The binder covers a surface of an IclR-ED domain-containing protein from Hydrogenophaga sp. that is formed by two helical stretches, a strand and their adjoining loops. Nonpolar side chains lie there among several charged ones. The binder is a 114-residue nanobody, numbered sequentially along its chain rather than by an antibody scheme. All structures, and every gain, loss or tie in binding, are computed rather than measured.

Target sequence: MLRALVEATVESAAYHVRQGRDRLCLYRVDSPHPVRDHARVGDLLPLGKGAGGRVLVAFDPELSEWERRDRVHYARVRADGYEALVGDRHSEIAGISVPVFRKTGELAAALTLTMPAHRYDERYVKNVLAAARELGSQLP

Starting design: DVQLQESGGGLVQAGGSLRLSCAASGSIDDILLIGWWRQAPGKEREFVARILLGVYTYLADSVKGRFTISIDSAENTLALQMNRLKPEDTAVYYCFAFDDRRYWGQGTQVTVSS

Backbone model:
Amino acid sequence: MLRALVEATVESAAYHVRQGRDRLCLYRVDSPHPVRDHARVGDLLPLGKGAGGRVLVAFDPELSEWERRDRVHYARVRADGYEALVGDRHSEIAGISVPVFRKTGELAAALTLTMPAHRYDERYVKNVLAAARELGSQLP
Amino acid sequence: DVQLQESGGGLVQAGGSLRLSCAASGSIDDILLIGWWRQAPGKEREFVARILLGVYTYLADSVKGRFTISIDSAENTLALQMNRLKPEDTAVYYCFAFDDRRYWGQGTQVTVSS
């Protein structure tokens, strides 16, 4: 699934889960572009920064403490059903992230597409949403 | 392009109910994000409710417990059931969908008299 998303957008895709106070990148497929986001599998990144971290905070009821730090923002993310950020974590990086839900409705992960800010394209939100639907349907 | 058309607005007494419908071009089941926003006179447009990925509902705090959002696949419509209406619910209600961009209906007026 991540490879199909990267093929369609030519940008990097990552699958992040919450681990304590951080997000953990479990799976990643890199963009073939030489100029790309270089985060790696196994990286631990702070919750509350970047599109993936913000999706985890917005949709995980166990992260209400972090949610309270910026309630208006996270309410918007929940209303939109996704997060798209240009320059939040790094000024030259953009990200689009969507929630991946288990069949039970429980949040499993955040699926994130990352790219240099100058290649940001809001049309990719549809690709990420479609990939998240497919992934969620395949989870046990 | 997605085309959206609202219906079901009108005048109702406080405490009453209305059901809004939104007809979509193409199959509504293929729309990944669809919902309702509203705009009261002199105010900014505000979120009411949406369905994500065909199944995940989310409603604004101001309408939780009073409003229900659903898809009617047989009629190919999005519905908003509004119960225990209050004068503060008076607004133009817009259907919206996201595909390659955001699409908006023309709106339907809901007026709740005290």
């Amino acid at each position: 699934m991540l490879r199909a998303l990267v093929e369609a957008t030519v940008e990097s895709a990552a699958y992040h889960v919450r681990q304590g106070r951080d997000r953990l990148c479990l799976y990643r497929v890199d963009s073939p572009h030489p100029v790309r986001d270089h985060a790696r599998v196994g990286d631990l990144l702070p919750l509350g920064k970047g599109a993936g971290g913000r999706v985890l905070v917005a949709f995980d009821p166990e992260l209400s403490e972090w949610e309270r730090r910026d309630r208006v923002h996270y309410a918007r993310v929940r209303a939109d059903g996704y997060e798209a950020l240009v320059g939040d974590r790094h000024s030259e990086i953009a990200g689009i992230s969507v929630p991946v839900f288990r069949k039970t409705g429980e949040l499993a992960a955040a699926l994130t597409l990352t790219m240099p800010a100058h290649r940001y394209d809001e049309r990719y939100v549809k690709n990420v949403l479609a990939a998240a639907r497919e992934l969620g349907s395949q989870l046990p | 392009d997605v085309q959206l058309q609202e219906s079901g607005g009108g005048l109702v007494q406080a405490g009453g109910s209305l059901r809004l419908s939104c007809a979509a071009s193409g199959s509504i089941d293929d729309i990944l994000l669809i919902g309702w926003w509203r705009q009261a006179p002199g105010k900014e447009r505000e979120f009411v409710a949406r369905i994500l990925l065909g199944v995940y509902t989310y409603l604004a705090d101001s309408v939780k417990g009073r409003f229900t959002i659903s898809i009617d696949s047989a009629e190919n419509t999005l519905a908003l059931q509004m119960n225990r209406l209050k004068p503060e619910d008076t607004a133009v209600y817009y259907c919206f969908a996201f595909d390659d961009r955001r699409y908006w209906g023309q709106g339907t007026q809901v007026t709740v008299s005290s």

In the starting model, binder L32 (CDR1) and L53 (CDR2) rest on the target helix bearing L129 and R133, while CDR3 reaches target E122, V125, K126 and Y82. Binder L33, F47, R50, L52 and Y58 cover the target stretch from R78 to G81, and binder Y56 lies against target F101. Each mutant is built on and compared with the incumbent, the best design up to that point.

Here D99→S, in CDR3, raises predicted binding. The aspartate packs against target K126 and forms a salt bridge with it, whereas the serine only grazes it. Elsewhere, binder L32 picks up K126, D29 gains a backbone hydrogen bond to target R133, and L52 reaches target F59, while Y56 loses its hydrogen bond to the backbone of target R102. An exposed salt bridge may barely repay the cost of shedding water, and the new contacts may outweigh it. The mutation is carried forward.

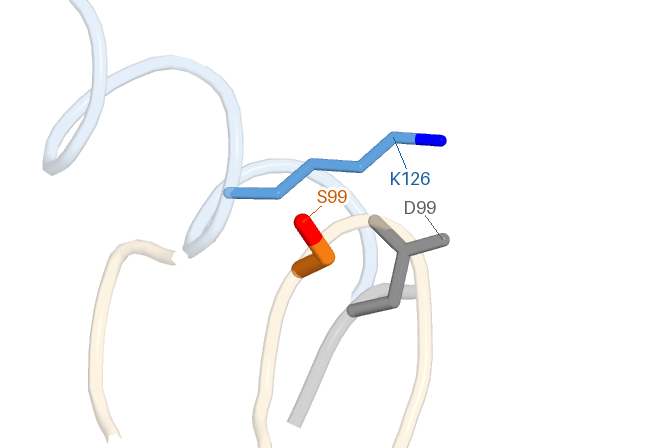
D99→S beside target K126, with the old side chain in gray, the new one in orange and target residues in blue. Dashes in these pictures mark polar contacts in a single prediction; a bond that most other predictions lack is treated as absent in the text.

For L32→F against the incumbent, the predicted advantage goes to the mutant. The leucine packs on target K126, L129 and A130, and the phenylalanine keeps these while extending to R133. A broad ring plausibly suits this helix face, where the aliphatic stems of lysine and arginine border a nonpolar patch. Binder L53 loses its contact with R133, and R50 its hydrogen bond to the backbone of target A79. The incumbent becomes D99→S/L32→F.

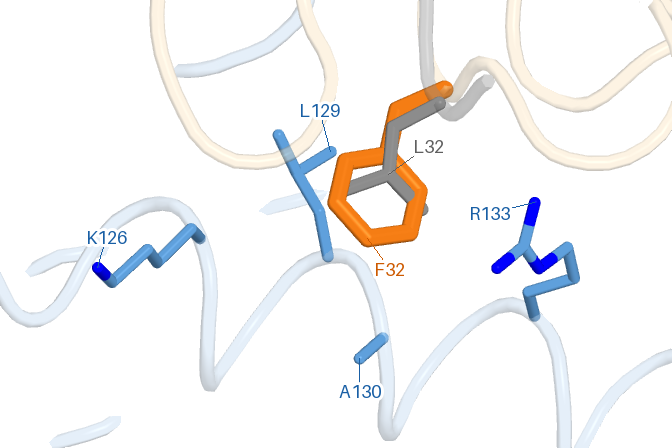
L32→F with target K126, L129, A130 and R133.

F98→W, in CDR3, renders the binder far less potent in the prediction. The tryptophan retains the phenylalanine's packing on target V125 and L129 and adds Y82. However, binder R102 loses its hydrogen bond to Y82 and L33 leaves target D80, although R50 regains its bond to A79. The larger ring appears to disturb its neighbours, and F98 stays.

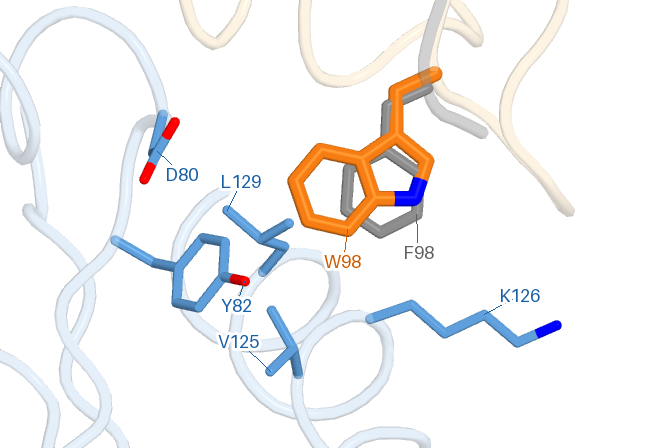
F98→W with target D80, Y82, V125, K126 and L129.

The call for Y56→L, in CDR2, is a large reduction in predicted binding. In the incumbent, the tyrosine packs against target F59 and F101. The mutant yields no reliable model of the complex, so its contacts cannot be read, but a leucine is probably a poor substitute for a ring lying against aromatic partners.

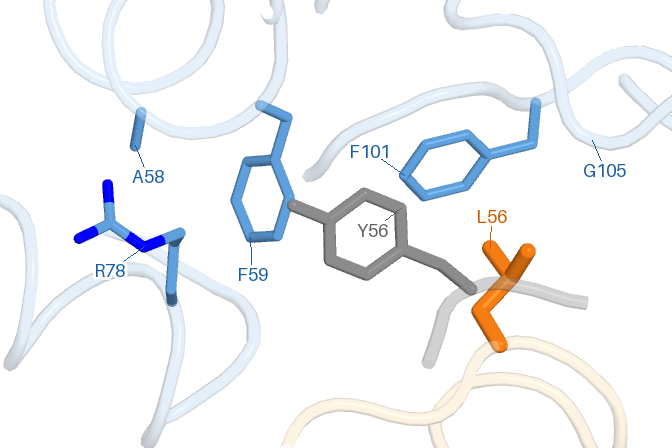
Y56→L with target A58, F59, R78, F101 and G105.

As a result of D30→E, in CDR1, computed affinity holds about level. The aspartate makes only glancing contact with target R133, and the glutamate forms a backbone hydrogen bond with it. This peripheral bond brings no evident benefit, and the incumbent keeps D30.

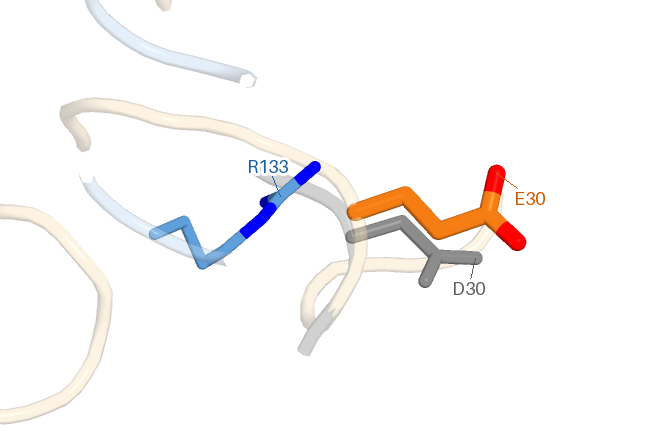
D30→E beside target R133.

Here R50→Y, in CDR2, lowers predicted binding sharply. The arginine donates a hydrogen bond to the backbone of target R78, and with tyrosine the complex cannot be modelled with confidence. Backbone carbonyls near the end of a helix are natural partners for a flexible, positively charged donor, which a rigid ring is unlikely to mimic.

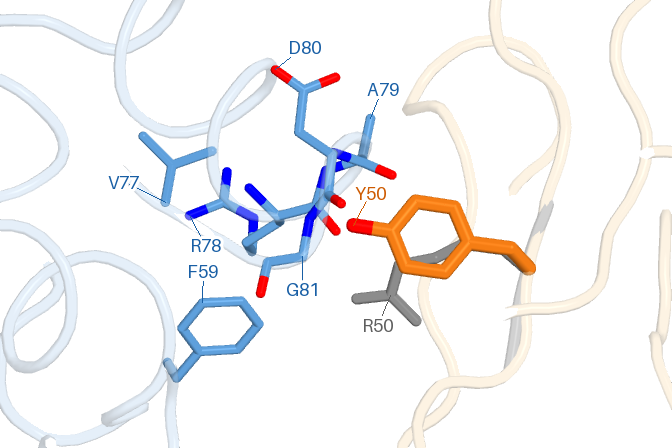
R50→Y, with the mutant laid onto the earlier design's pose, near target F59, V77, R78, A79, D80 and G81.

Between F32→I and the incumbent, the predicted advantage lies with the incumbent. The isoleucine touches target V125 and K126, giving up the ring's contacts with L129, A130 and R133, and the binder shifts on the target. Binder L52 and L53 move onto L129 and R50 bonds to A79 again, but L52 leaves target F59 and P99, and D29 loses its bond to R133. The shorter, β-branched side chain seems unable to span the helix face.

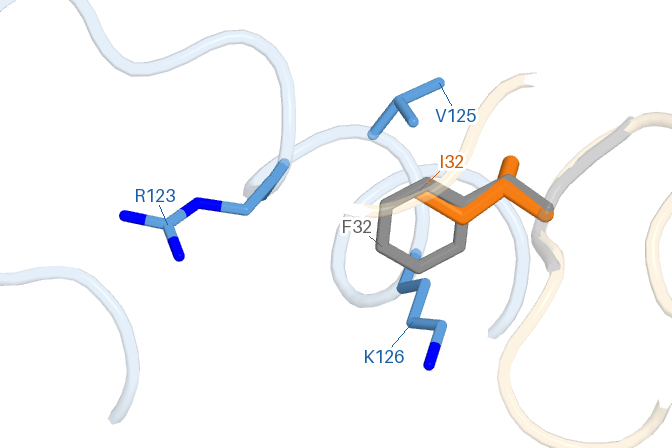
F32→I, with the old binder laid onto the new pose, near target R123, V125 and K126.

S99→W makes the binder less potent in the model. Like the serine, the tryptophan scarcely meets target K126, and the contacts do not explain the decline. The added bulk buys no packing, and S99 stays.

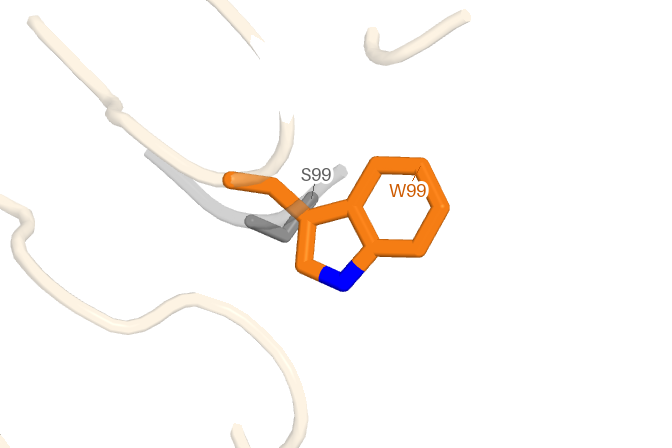
S99→W, with no target residue close enough to be drawn.

The predicted call for Y58→W, in CDR2, is reduced binding. The tyrosine hydrogen-bonds to target R78 and packs on both R78 and A79, while the tryptophan keeps only the packing on R78. Losing the hydroxyl, an acceptor for the arginine, is a likely cause.

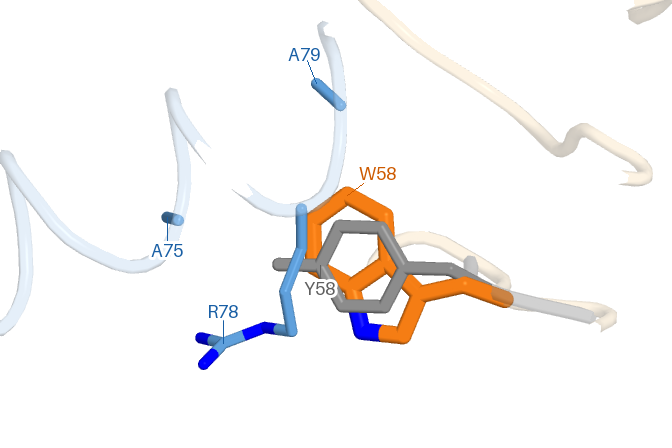
Y58→W with target A75, R78 and A79.

As a result of L53→P, predicted affinity falls steeply. The incumbent's leucine packs on target F101, whereas the proline mutant has no dependable placement on the target. Proline shortens the side chain and constrains the backbone of CDR2, and either effect could be responsible.

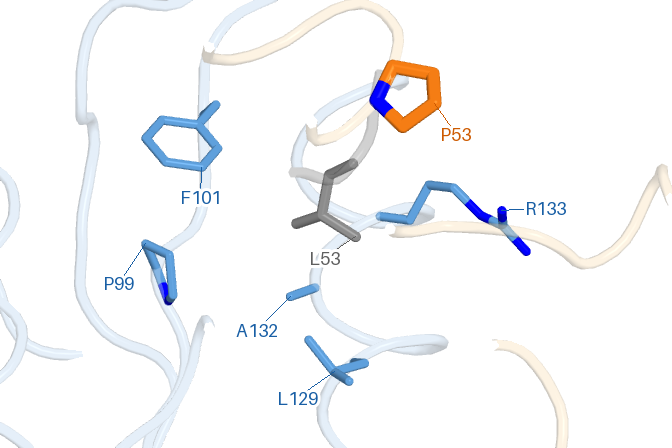
L53→P, with the mutant laid onto the earlier design's pose, near target P99, F101, L129, A132 and R133.

Here L53→V also lowers predicted binding by a wide margin, again without a credible bound structure. Valine is nonpolar and lacks proline's ring, but is too short to reach as far as leucine does toward target F101. Together, these mutants suggest that the position needs side-chain reach.

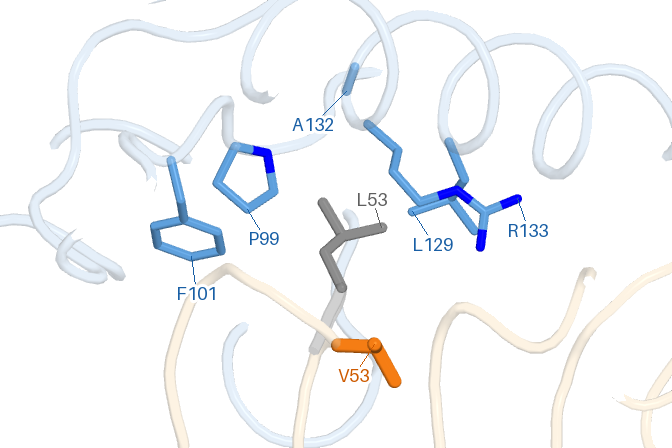
L53→V, with the mutant laid onto the earlier design's pose, near target P99, F101, L129, A132 and R133.

For L53→F against the incumbent, the mutant holds a large predicted advantage. The side chain trades its contact with target F101 for packing on L129 and R133. Binder Y56 recovers its hydrogen bond to the backbone of target R102 and adds packing on G105, while L52 leaves target F59 and P99 and D29 loses its bond to R133. The ring probably fills the space between strand and helix better than leucine, and may let CDR2 settle. The incumbent becomes D99→S/L32→F/L53→F.

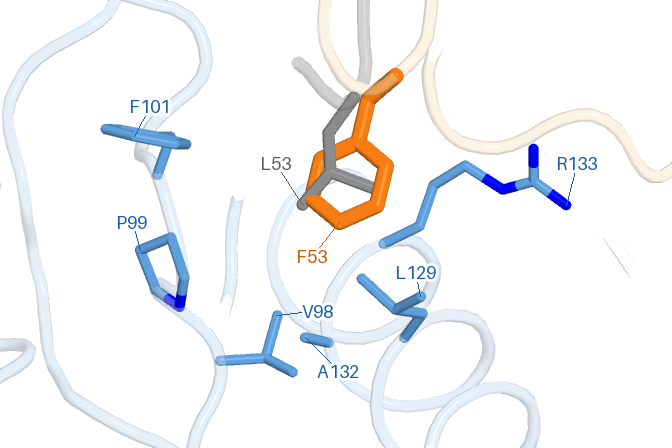
L53→F with target V98, P99, F101, L129, A132 and R133.

F32→K renders the binder much less potent by computation. The lysine still lies along target L129, A130 and R133 but loses K126, and it brings a positive charge near the basic K126 and R133, which is probably unfavorable. Binder R102 also loses its hydrogen bond to target Y82 and its salt bridge with E122. New packing by binder L33 on Y82, and by F53 on target F101 and A132, does not compensate.

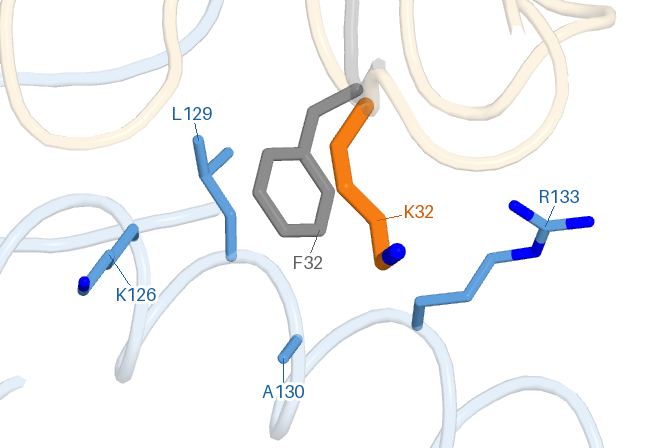
F32→K with target K126, L129, A130 and R133.

The call for F53→W is a reduction in predicted binding. The tryptophan keeps target L129 and R133 and adds V98, F101 and A132. Yet binder F32 loses target R133, L52 loses G81 and Y56 loses G105. The indole seems to exceed the available space, gaining contacts at its neighbours' expense.

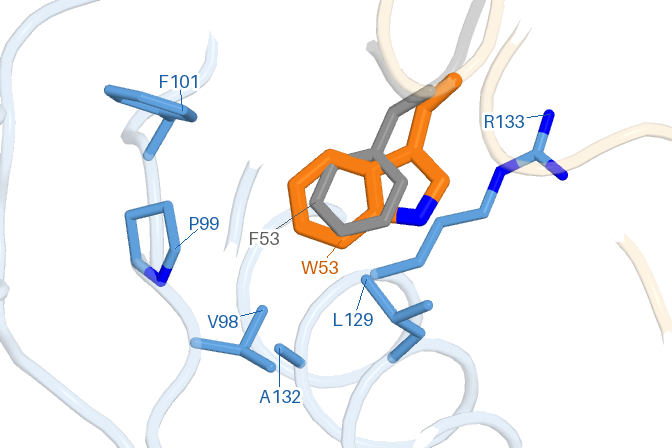
F53→W with target V98, P99, F101, L129, A132 and R133.

As a result of Y58→E, predicted affinity is essentially unchanged. The glutamate still packs on target R78 and replaces the hydrogen bond with a salt bridge, but no longer touches A79. Binder R50 exchanges packing on A79 for a hydrogen bond to its backbone. The charge pair apparently offsets the loss of the ring, and Y58 is retained.

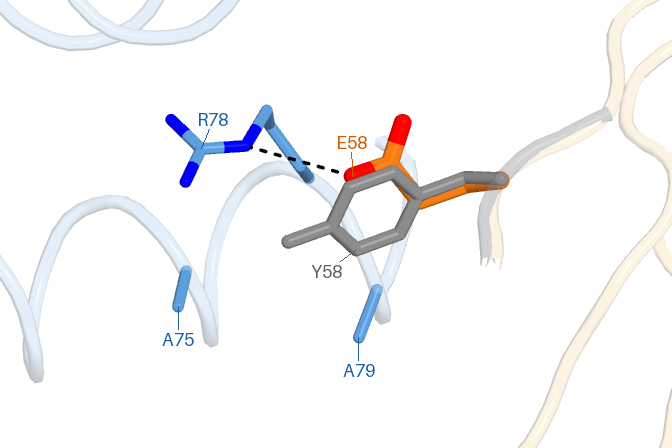
Y58→E with target A75, R78 and A79.

The best design overall is D99→S/L32→F/L53→F. It is predicted to bind far better than the starting design, and its interface is modelled with confidence.

Final design: DVQLQESGGGLVQAGGSLRLSCAASGSIDDIFLIGWWRQAPGKEREFVARILFGVYTYLADSVKGRFTISIDSAENTLALQMNRLKPEDTAVYYCFAFSDRRYWGQGTQVTVSS

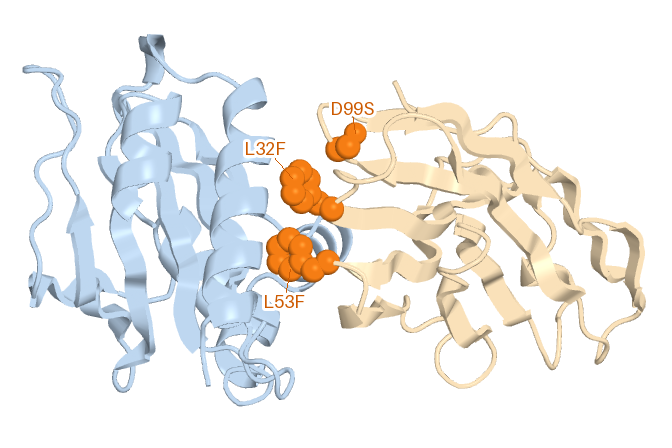
The whole final complex, with the target in pale blue, the binder in pale orange and the side chains that differ from the start as orange spheres.

The predictions favor a binder that covers the target helix around L129 with medium-sized aromatic rings: phenylalanine at positions 32 and 53, both also reaching target R133, and at 98, against V125 and L129. They favor tyrosine at 56 against target F101, arginine at 50 to bond with the backbone of target R78, and a hydrogen-bond acceptor at 58, either tyrosine or glutamate, for the R78 side chain. Binder R102 appears worth preserving for its bonds to target Y82 and E122, although it is never mutated itself. At 99 a small serine is preferred even to a salt-bridging aspartate, and at 30 either acidic residue serves.

The predictions disfavor tryptophan at 53, 58, 98 and 99, lysine or isoleucine at 32, proline or valine at 53, leucine at 56 and tyrosine at 50. Across this surface, they favor side chains that fill the available space while leaving neighbouring contacts largely in place.